User: What surface of the target does this minibinder cover? The target is the probable chemoreceptor glutamine deamidase CheD from Cupriavidus metallidurans.

Target: MMRGTPQMPEAIATRKYFDREFDRQAIKLLPNEYYVTAEDVVLTTVLGSCVSACIRDEVAGVGGMNHFMLPDDENAGADRMLSTSMRYGCYALEVLINELLKMGARRERLEAKVFGGGAVLANMTTLNIGDRNADFVLKYLRTEEVRVAAQDLRGPHARRVSYFPRTGLALVRRLTRQDDTVGIEREERALARALSTSTKAPARGAVELFTRQTTARIPT

Starting binder: MMSTQALIDEFHSQLLKNGHGWIFGNDDEWSFFRELSKAIAREGTMEAMERALEAFLDVLRKR

Predicted structure:
Amino acid sequence: MMRGTPQMPEAIATRKYFDREFDRQAIKLLPNEYYVTAEDVVLTTVLGSCVSACIRDEVAGVGGMNHFMLPDDENAGADRMLSTSMRYGCYALEVLINELLKMGARRERLEAKVFGGGAVLANMTTLNIGDRNADFVLKYLRTEEVRVAAQDLRGPHARRVSYFPRTGLALVRRLTRQDDTVGIEREERALARALSTSTKAPARGAVELFTRQTTARIPT
Amino acid sequence: MMSTQALIDEFHSQLLKNGHGWIFGNDDEWSFFRELSKAIAREGTMEAMERALEAFLDVLRKR
């Protein structure tokens, strides 16, 4: 694992099923999961305030998707040091990108589509969580010079994303406030709690890994 | 001669070429996309894919 690996690392998605709508294998990503493949499959996830980065290299024929959120970091604004939230967000995207590179992708050919960051709760105080996640993923990809070919971020709704890494097509259905919203909220609360526990006692040695290099992976 | 999978891949490729690299749909559009995909698979011809493509592009133009 990478240096500074959090106690709650991203997991490889395992829920596979045959999707009769798309006539191909589907992999469902739960919160805090990712999947990278060269196979002709559809990757699907449901997003409330979390974000998904869908990244591919068309030439290498590999693509992937993740589903993450930033942990709560109430102390980050007091200092100019890198926040625990930013370190986790960098880790989540680095895992996805590194797996793509291992499968033959090249950084200069990566294309990203990003979705999520919604405010799915009626409570006004939760709107900032989705915006923070959206702000982070866009800043990271810009800093890493990964082209963002499409985005659907923020707003008061949840999303279902179906991504075809072989072709690059992304189908995004904005969900109305129904039974799906309740389940999404529960899953996101569970993840937020787990991430908060793992970051309240961060591993010693969390440092500014890339402040000396102009091409640092941490957003500036 | 194309397999069902190759026809669906071509349907996606044509949507991308027409500027729809991501598609935001309401429930009706989503249901229609599904029905068109099934029609391509059922008929198994390039002509069926072309009809499905034109039908869906017409929906997207009316937004």
């Amino acid at each position: 694992m990478m240096r500074g690996t959090p106690q709650m690392p991203e997991a490889i998605a395992t829920r596979k099923y045959f999707d009769r709508e798309f006539d191909r294998q589907a992999i469902k990503l739960l919160p805090n999961e990712y999947y990278v493949t060269a196979e002709d499959v559809v990757l699907t996830t449901v997003l409330g305030s979390c974000v998904s980065a869908c990244i591919r290299d068309e030439v290498a024929g590999v693509g992937g998707m993740n589903h993450f959120m930033l942990p709560d970091d109430e102390n980050a604004g007091a200092d100019r040091m890198l926040s625990t939230s930013m370190r986790y967000g960098c880790y989540a995207l680095e895992v996805l990108i590194n797996e793509l590179l291992k499968m033959g992708a090249r950084r200069e050919r990566l294309e990203a589509k990003v979705f999520g960051g919604g405010a799915v709760l009626a409570n006004m105080t939760t709107l900032n969580i989705g915006d923070r996640n959206a702000d982070f993923v866009l800043k990271y990809l810009r800093t890493e010079e990964v082209r963002v070919a499409a985005q659907d971020l923020r707003g008061p709704h949840a999303r279902r994303v179906s991504y075809f890494p072989r072709t690059g097509l992304a189908l995004v259905r904005r969900l109305t406030r129904q039974d799906d919203t309740v389940g999404i909220e529960r899953e996101e609360r569970a993840l937020a709690r787990a991430l908060s526990t793992s970051t309240k006692a961060p591993a010693r040695g969390a440092v500014e890994l890339f402040t000396r290099q102009t091409t640092a992976r941490i957003p500036t | 001669m194309m397999s069902t999978q190759a026809l669906i891949d071509e349907f996606h490729s044509q949507l991308l070429k027409n500027g729809h690299g991501w598609i935001f749909g309401n429930d009706d559009e989503w249901s229609f996309f599904r029905e068109l995909s099934k029609a391509i698979a059922r008929e198994g011809t390039m002509e069926a894919m072309e009809r499905a493509l034109e039908a869906f592009l017409d929906v997207l133009r009316k937004r």

Model: It covers a patch of strands and neighboring loops, where the target's nonpolar F164, L169 and L171 lie among charged residues. The 63-residue binder pairs a short strand with the target's backbone around V172 and rests two helices nearby. All structures and binding effects here are computed predictions, not laboratory measurements.

User: Call the best design so far the reference. How does the first trial, Q5W with L16Y, compare with it?

Model: It ranks lower. In the binder's first helix, Q5 hydrogen-bonds to target D40, and L16 rests against target T167 and L169. The larger aromatic rings may fit poorly, but the variant cannot be placed reliably, so the cause is uncertain.

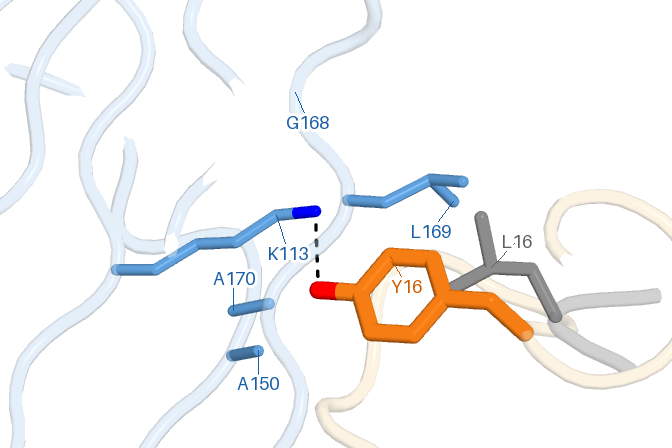
Binder edit L16Y near target G168 and L169, with the old binder overlaid on the new pose, the old side chain gray, the new one orange and target residues blue. Here and below, any dashes link polar atoms that lie close in one sampled model; some don't hold up in repeat predictions, and the text doesn't count them.

User: What about G21D, F24W and G25Q?

Model: Together they are expected to help, and they enter the reference. In the binder's strand, Q25 adds a backbone hydrogen bond to target V172, while W24 gives up the phenylalanine's contact with target D152. In the preceding loop, D21 switches its backbone bond from target A170 to K113. Binder D9 also gains a salt bridge with target R166. The added polar contacts may explain the gain, though no single edit can be credited.

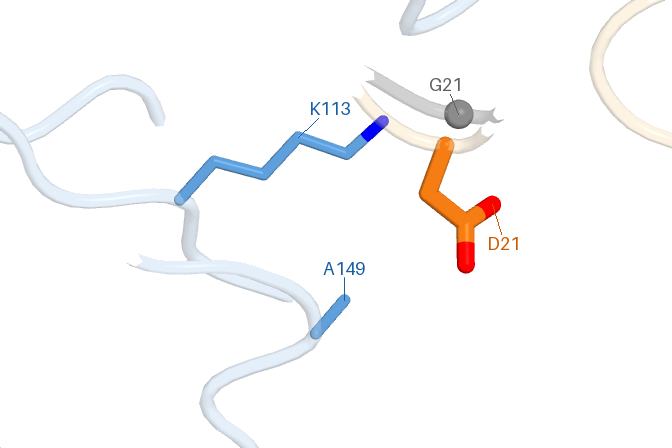
Binder edit G21D beside target K113 and A149.

User: How do Q5Y and W24V fare?

Model: This variant is expected to be a much weaker binder, so neither edit is kept. Binder Q5 only grazes target R24 and D40, as binder W24 does target V172 and R174. Such light contacts do not explain the drop, and no dependable arrangement emerges for the variant.

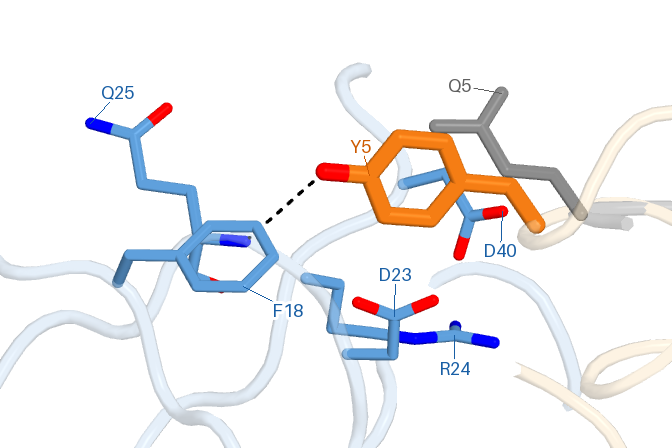
Binder edit Q5Y with target D23, R24 and D40.

User: And H20F with I23N?

Model: The pair is computed to be strongly unfavorable. Binder H20, in the loop, hardly reaches target L169, but binder I23 pairs with the backbone of target A170 and V172 and covers L171. Polar asparagine plausibly suits that leucine poorly. However, the new placement is uncertain, and H20F may contribute.

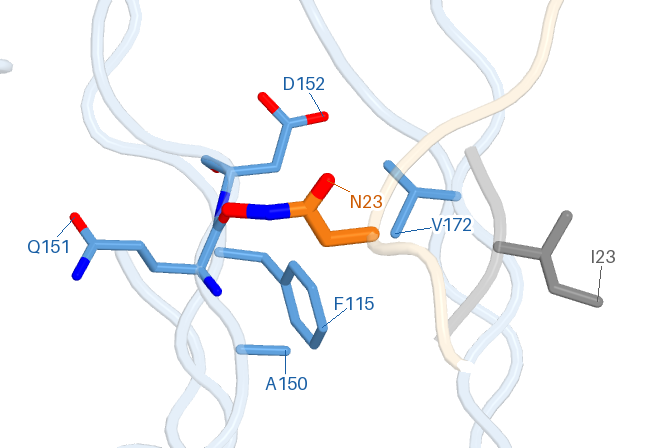
Binder edit I23N near target F115, D152 and V172, with the old binder overlaid on the new pose.

User: What happens with H12F and L16Q?

Model: They rank far lower, and the reference stands. Binder H12 lies against target F164, T167 and L169 and hydrogen-bonds to T167, while binder L16 also touches L169. The edits remove the histidine's polar groups and the leucine's nonpolar tip, but without a trustworthy model of the complex, neither loss can be blamed.

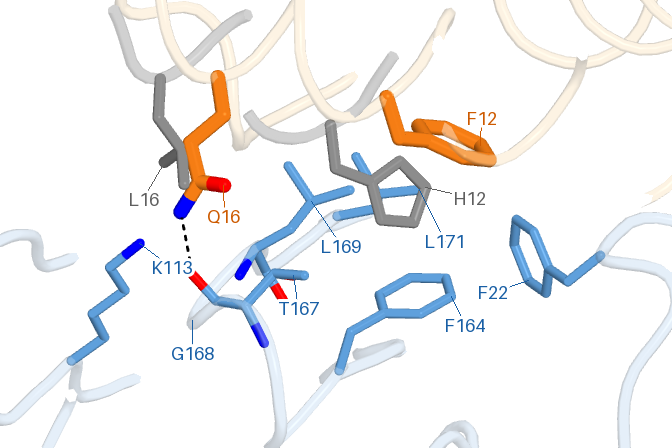
Binder edits H12F and L16Q among target F164, T167 and L169.

User: Suppose H12F comes with D21G and R34E instead.

Model: That ranks about level, and is not carried forward. Binder F12 loses the bond to target T167 but contacts target F22, F164, L169 and L171. Binder G21 regains backbone pairing with target A170, while R34E, in the second helix, replaces a salt bridge to target E21 with like charges. Gains and losses may cancel. Phenylalanine at binder position 12 is evidently tolerable in this company.

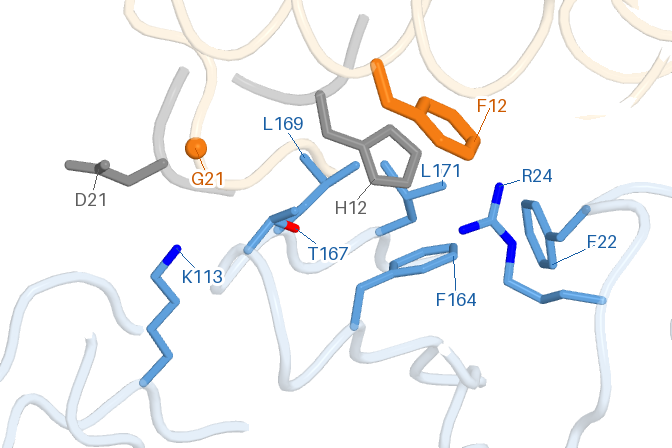
Binder edits H12F and D21G with target F22, K113, F164 and L169.

User: What do H12L, W22T and Q25M do?

Model: They are expected to help greatly, and this variant becomes the reference. Binder L12 keeps contact with target F164 and L169, now with a fully nonpolar side chain. In the strand, the smaller T22 still meets target F115 and A150 and adds a hydrogen bond to K113. Binder M25 lies on target L171 and extends the backbone pairing to R174. Better nonpolar matching and longer pairing probably outweigh the salt bridges lost to target R166 and R173, but the credit belongs to the set.

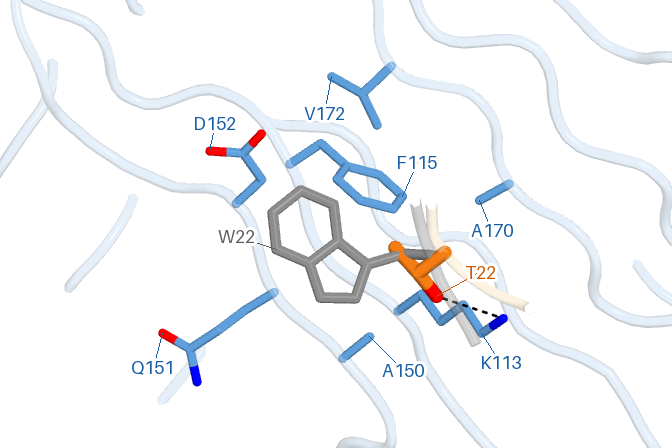
Binder edit W22T beside target K113, F115 and A150.

User: How does M25F with R34E compare?

Model: It is computed to be roughly neutral, leaving the reference in place. Binder F25 makes the same contacts as methionine. Binder E34 forfeits the salt bridge to target E21, and binder W30 loses contact with target E21 and F22. New salt bridges from binder D27 to target R173 and R177 may compensate.

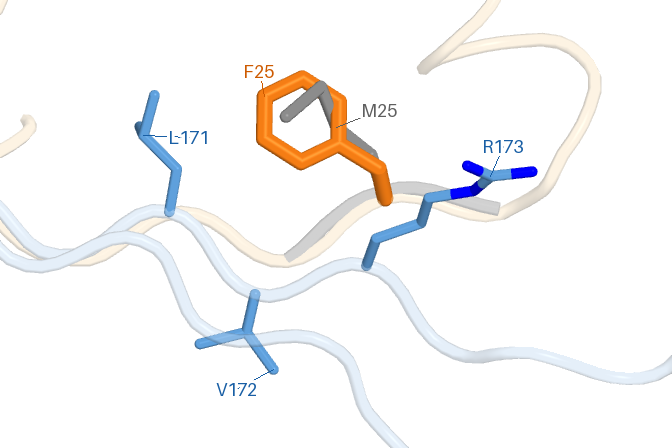
Binder edit M25F with target L171, V172 and R173.

User: And the trial with T4K and D27Y?

Model: It ranks far lower, and the binder sits differently. Binder T4 touches target D23, whereas K4 finds no lasting partner. Binder D27 lies loosely along target R173 through R177, and Y27 leans on R173. Both edits make the binder more positive, which may suit this arginine-rich surface poorly, though the shifted pose obscures the cause.

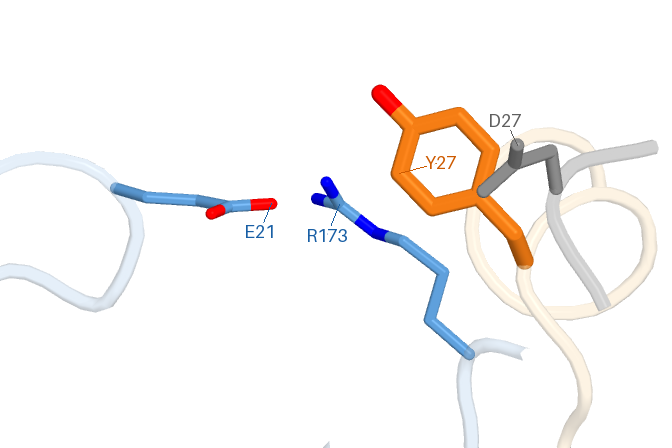
Binder edit D27Y near target E21 and R173, with the old binder overlaid on the new pose.

User: What about L16Q, D21G and R34E together?

Model: They are expected to make little difference and are set aside. Binder Q16 stays against target L169 and hydrogen-bonds to T167, so an amide can serve here. The salt bridges from binder positions 21 and 34 to target K113 and E21 disappear, but G21 preserves the backbone bonds. Binder D27 again picks up target R173 and R177, possibly offsetting the losses.

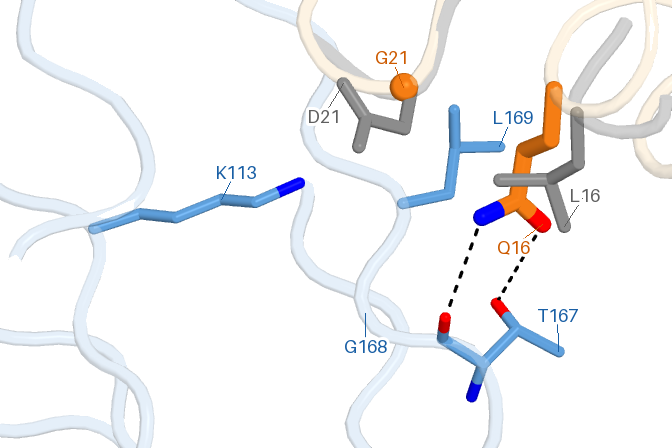
Binder edits D21G and L16Q with target K113, T167 and L169.

User: How do D21W and S37Y fare?

Model: These edits are expected to hurt badly. Binder W21 keeps the backbone bonds but loses the salt bridge to target K113. Glycine loses it too, so that alone seems insufficient. In the second helix, S37 bonds to the backbone of target E21, whereas Y37 reaches target R20 and D23. Binder M25 also loses contact with target L171. Added bulk at either site may disturb the surrounding fit.

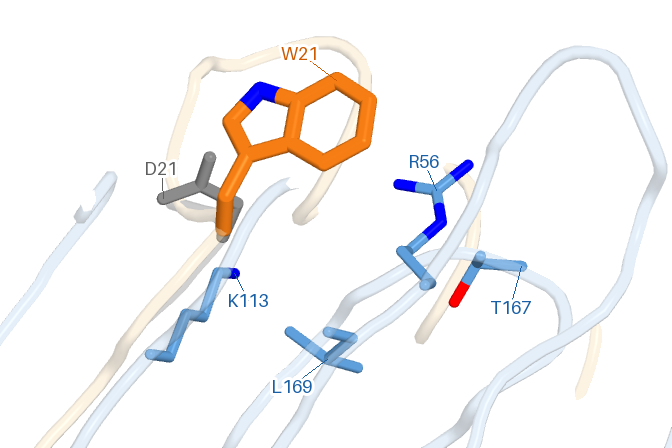
Binder edit D21W near target R56, K113 and L169.

User: What of Q5H, L16Q and D21G?

Model: The ranking is essentially unchanged, and the reference stays. Binder H5 retains the backbone bond to target D23, settles against D23 and R24, and hydrogen-bonds to D40. Binder Q16 again bonds to target T167, and binder G21 gives up the salt bridge to target K113. The extra contacts bring no clear net gain.

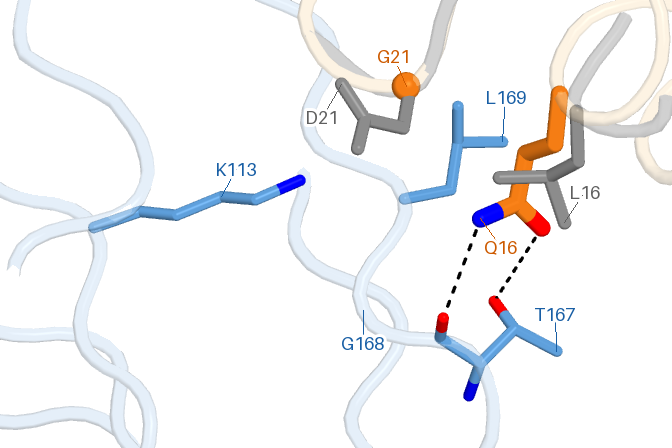
Binder edits D21G and L16Q beside target K113 and T167 through L169.

User: What do Q5Y and W24V do on the present reference?

Model: They are computed to be slightly favorable and are carried forward. Binder Y5 keeps the backbone bond to target D23, adds packing there and hydrogen-bonds to D40. Binder V24, whose branched shape suits strands, touches target D152 and V172 as well as R174, the tryptophan's partner. The same pair ranks far lower before H12L, W22T and Q25M are in place, so its effect depends on the surrounding sequence.

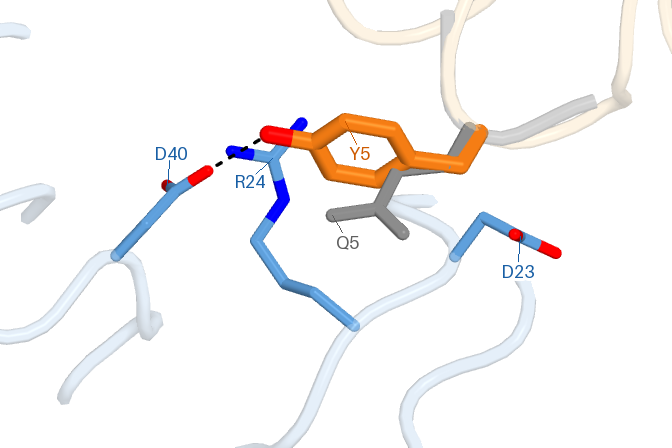
Binder edit Q5Y beside target D23, R24 and D40.

User: And T4V, L16Q and S37L?

Model: This variant is expected to bind about as well as the reference, which is retained. Binder V4 touches target D23 as threonine does, and binder Q16 adds hydrogen bonds to target T167. Binder L37 trades a bond to the backbone of target E21 for packing against E21 and F22. Meanwhile, binder L12 loses target F22, and binder D21 its salt bridge, so the exchanges may balance.

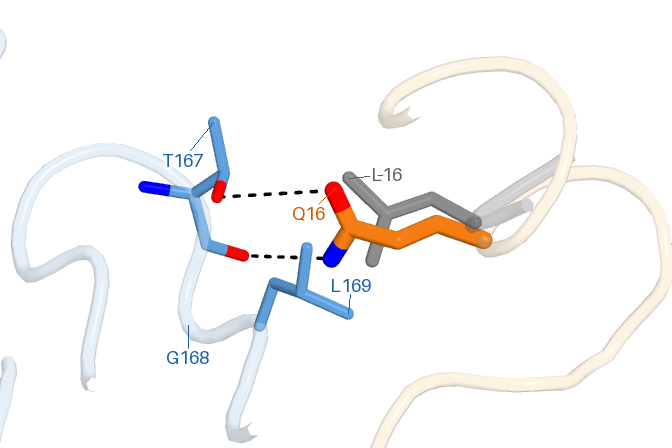
Binder edit L16Q with target T167, G168 and L169.

User: Which design ranks highest overall?

Model: The one carrying Q5Y, H12L, G21D, W22T, F24V and G25M relative to the start. It is expected to be a much stronger binder than the starting design, and its interface is modelled with confidence.

Final binder: MMSTYALIDEFLSQLLKNGHDTIVMNDDEWSFFRELSKAIAREGTMEAMERALEAFLDVLRKR

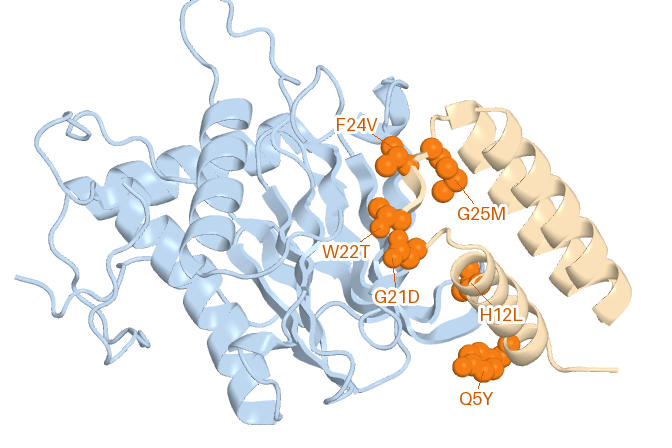
The whole final complex, with the target pale blue, the binder pale orange and side chains that differ from the start as orange spheres.

User: What does this target want from a binder?

Model: The predictions favor backbone pairing from binder positions 21, 23 and 25 to target A170, V172 and R174. Along that stretch, they favor small, polar T22 near target K113, with nonpolar I23 and methionine or phenylalanine at 25 over target L171. From the helices, binder L12 and F33 cover the hydrophobic patch formed by target F22, F164, L169 and L171.

The rim appears more flexible. Binder position 16 can take leucine or glutamine once L12, T22 and M25 are present, and Y5 with V24 then adds a little. Binder D21, D27 and R34 complement target K113, R173 and E21, although the bridges from 21 and 34 seem dispensable.

The predictions disfavor the combinations that put asparagine at binder position 23, large aromatics at 5 and 16 or at 21 and 37, or lysine at 4 with tyrosine at 27. Because the edits come in groups, each single-position preference remains an inference.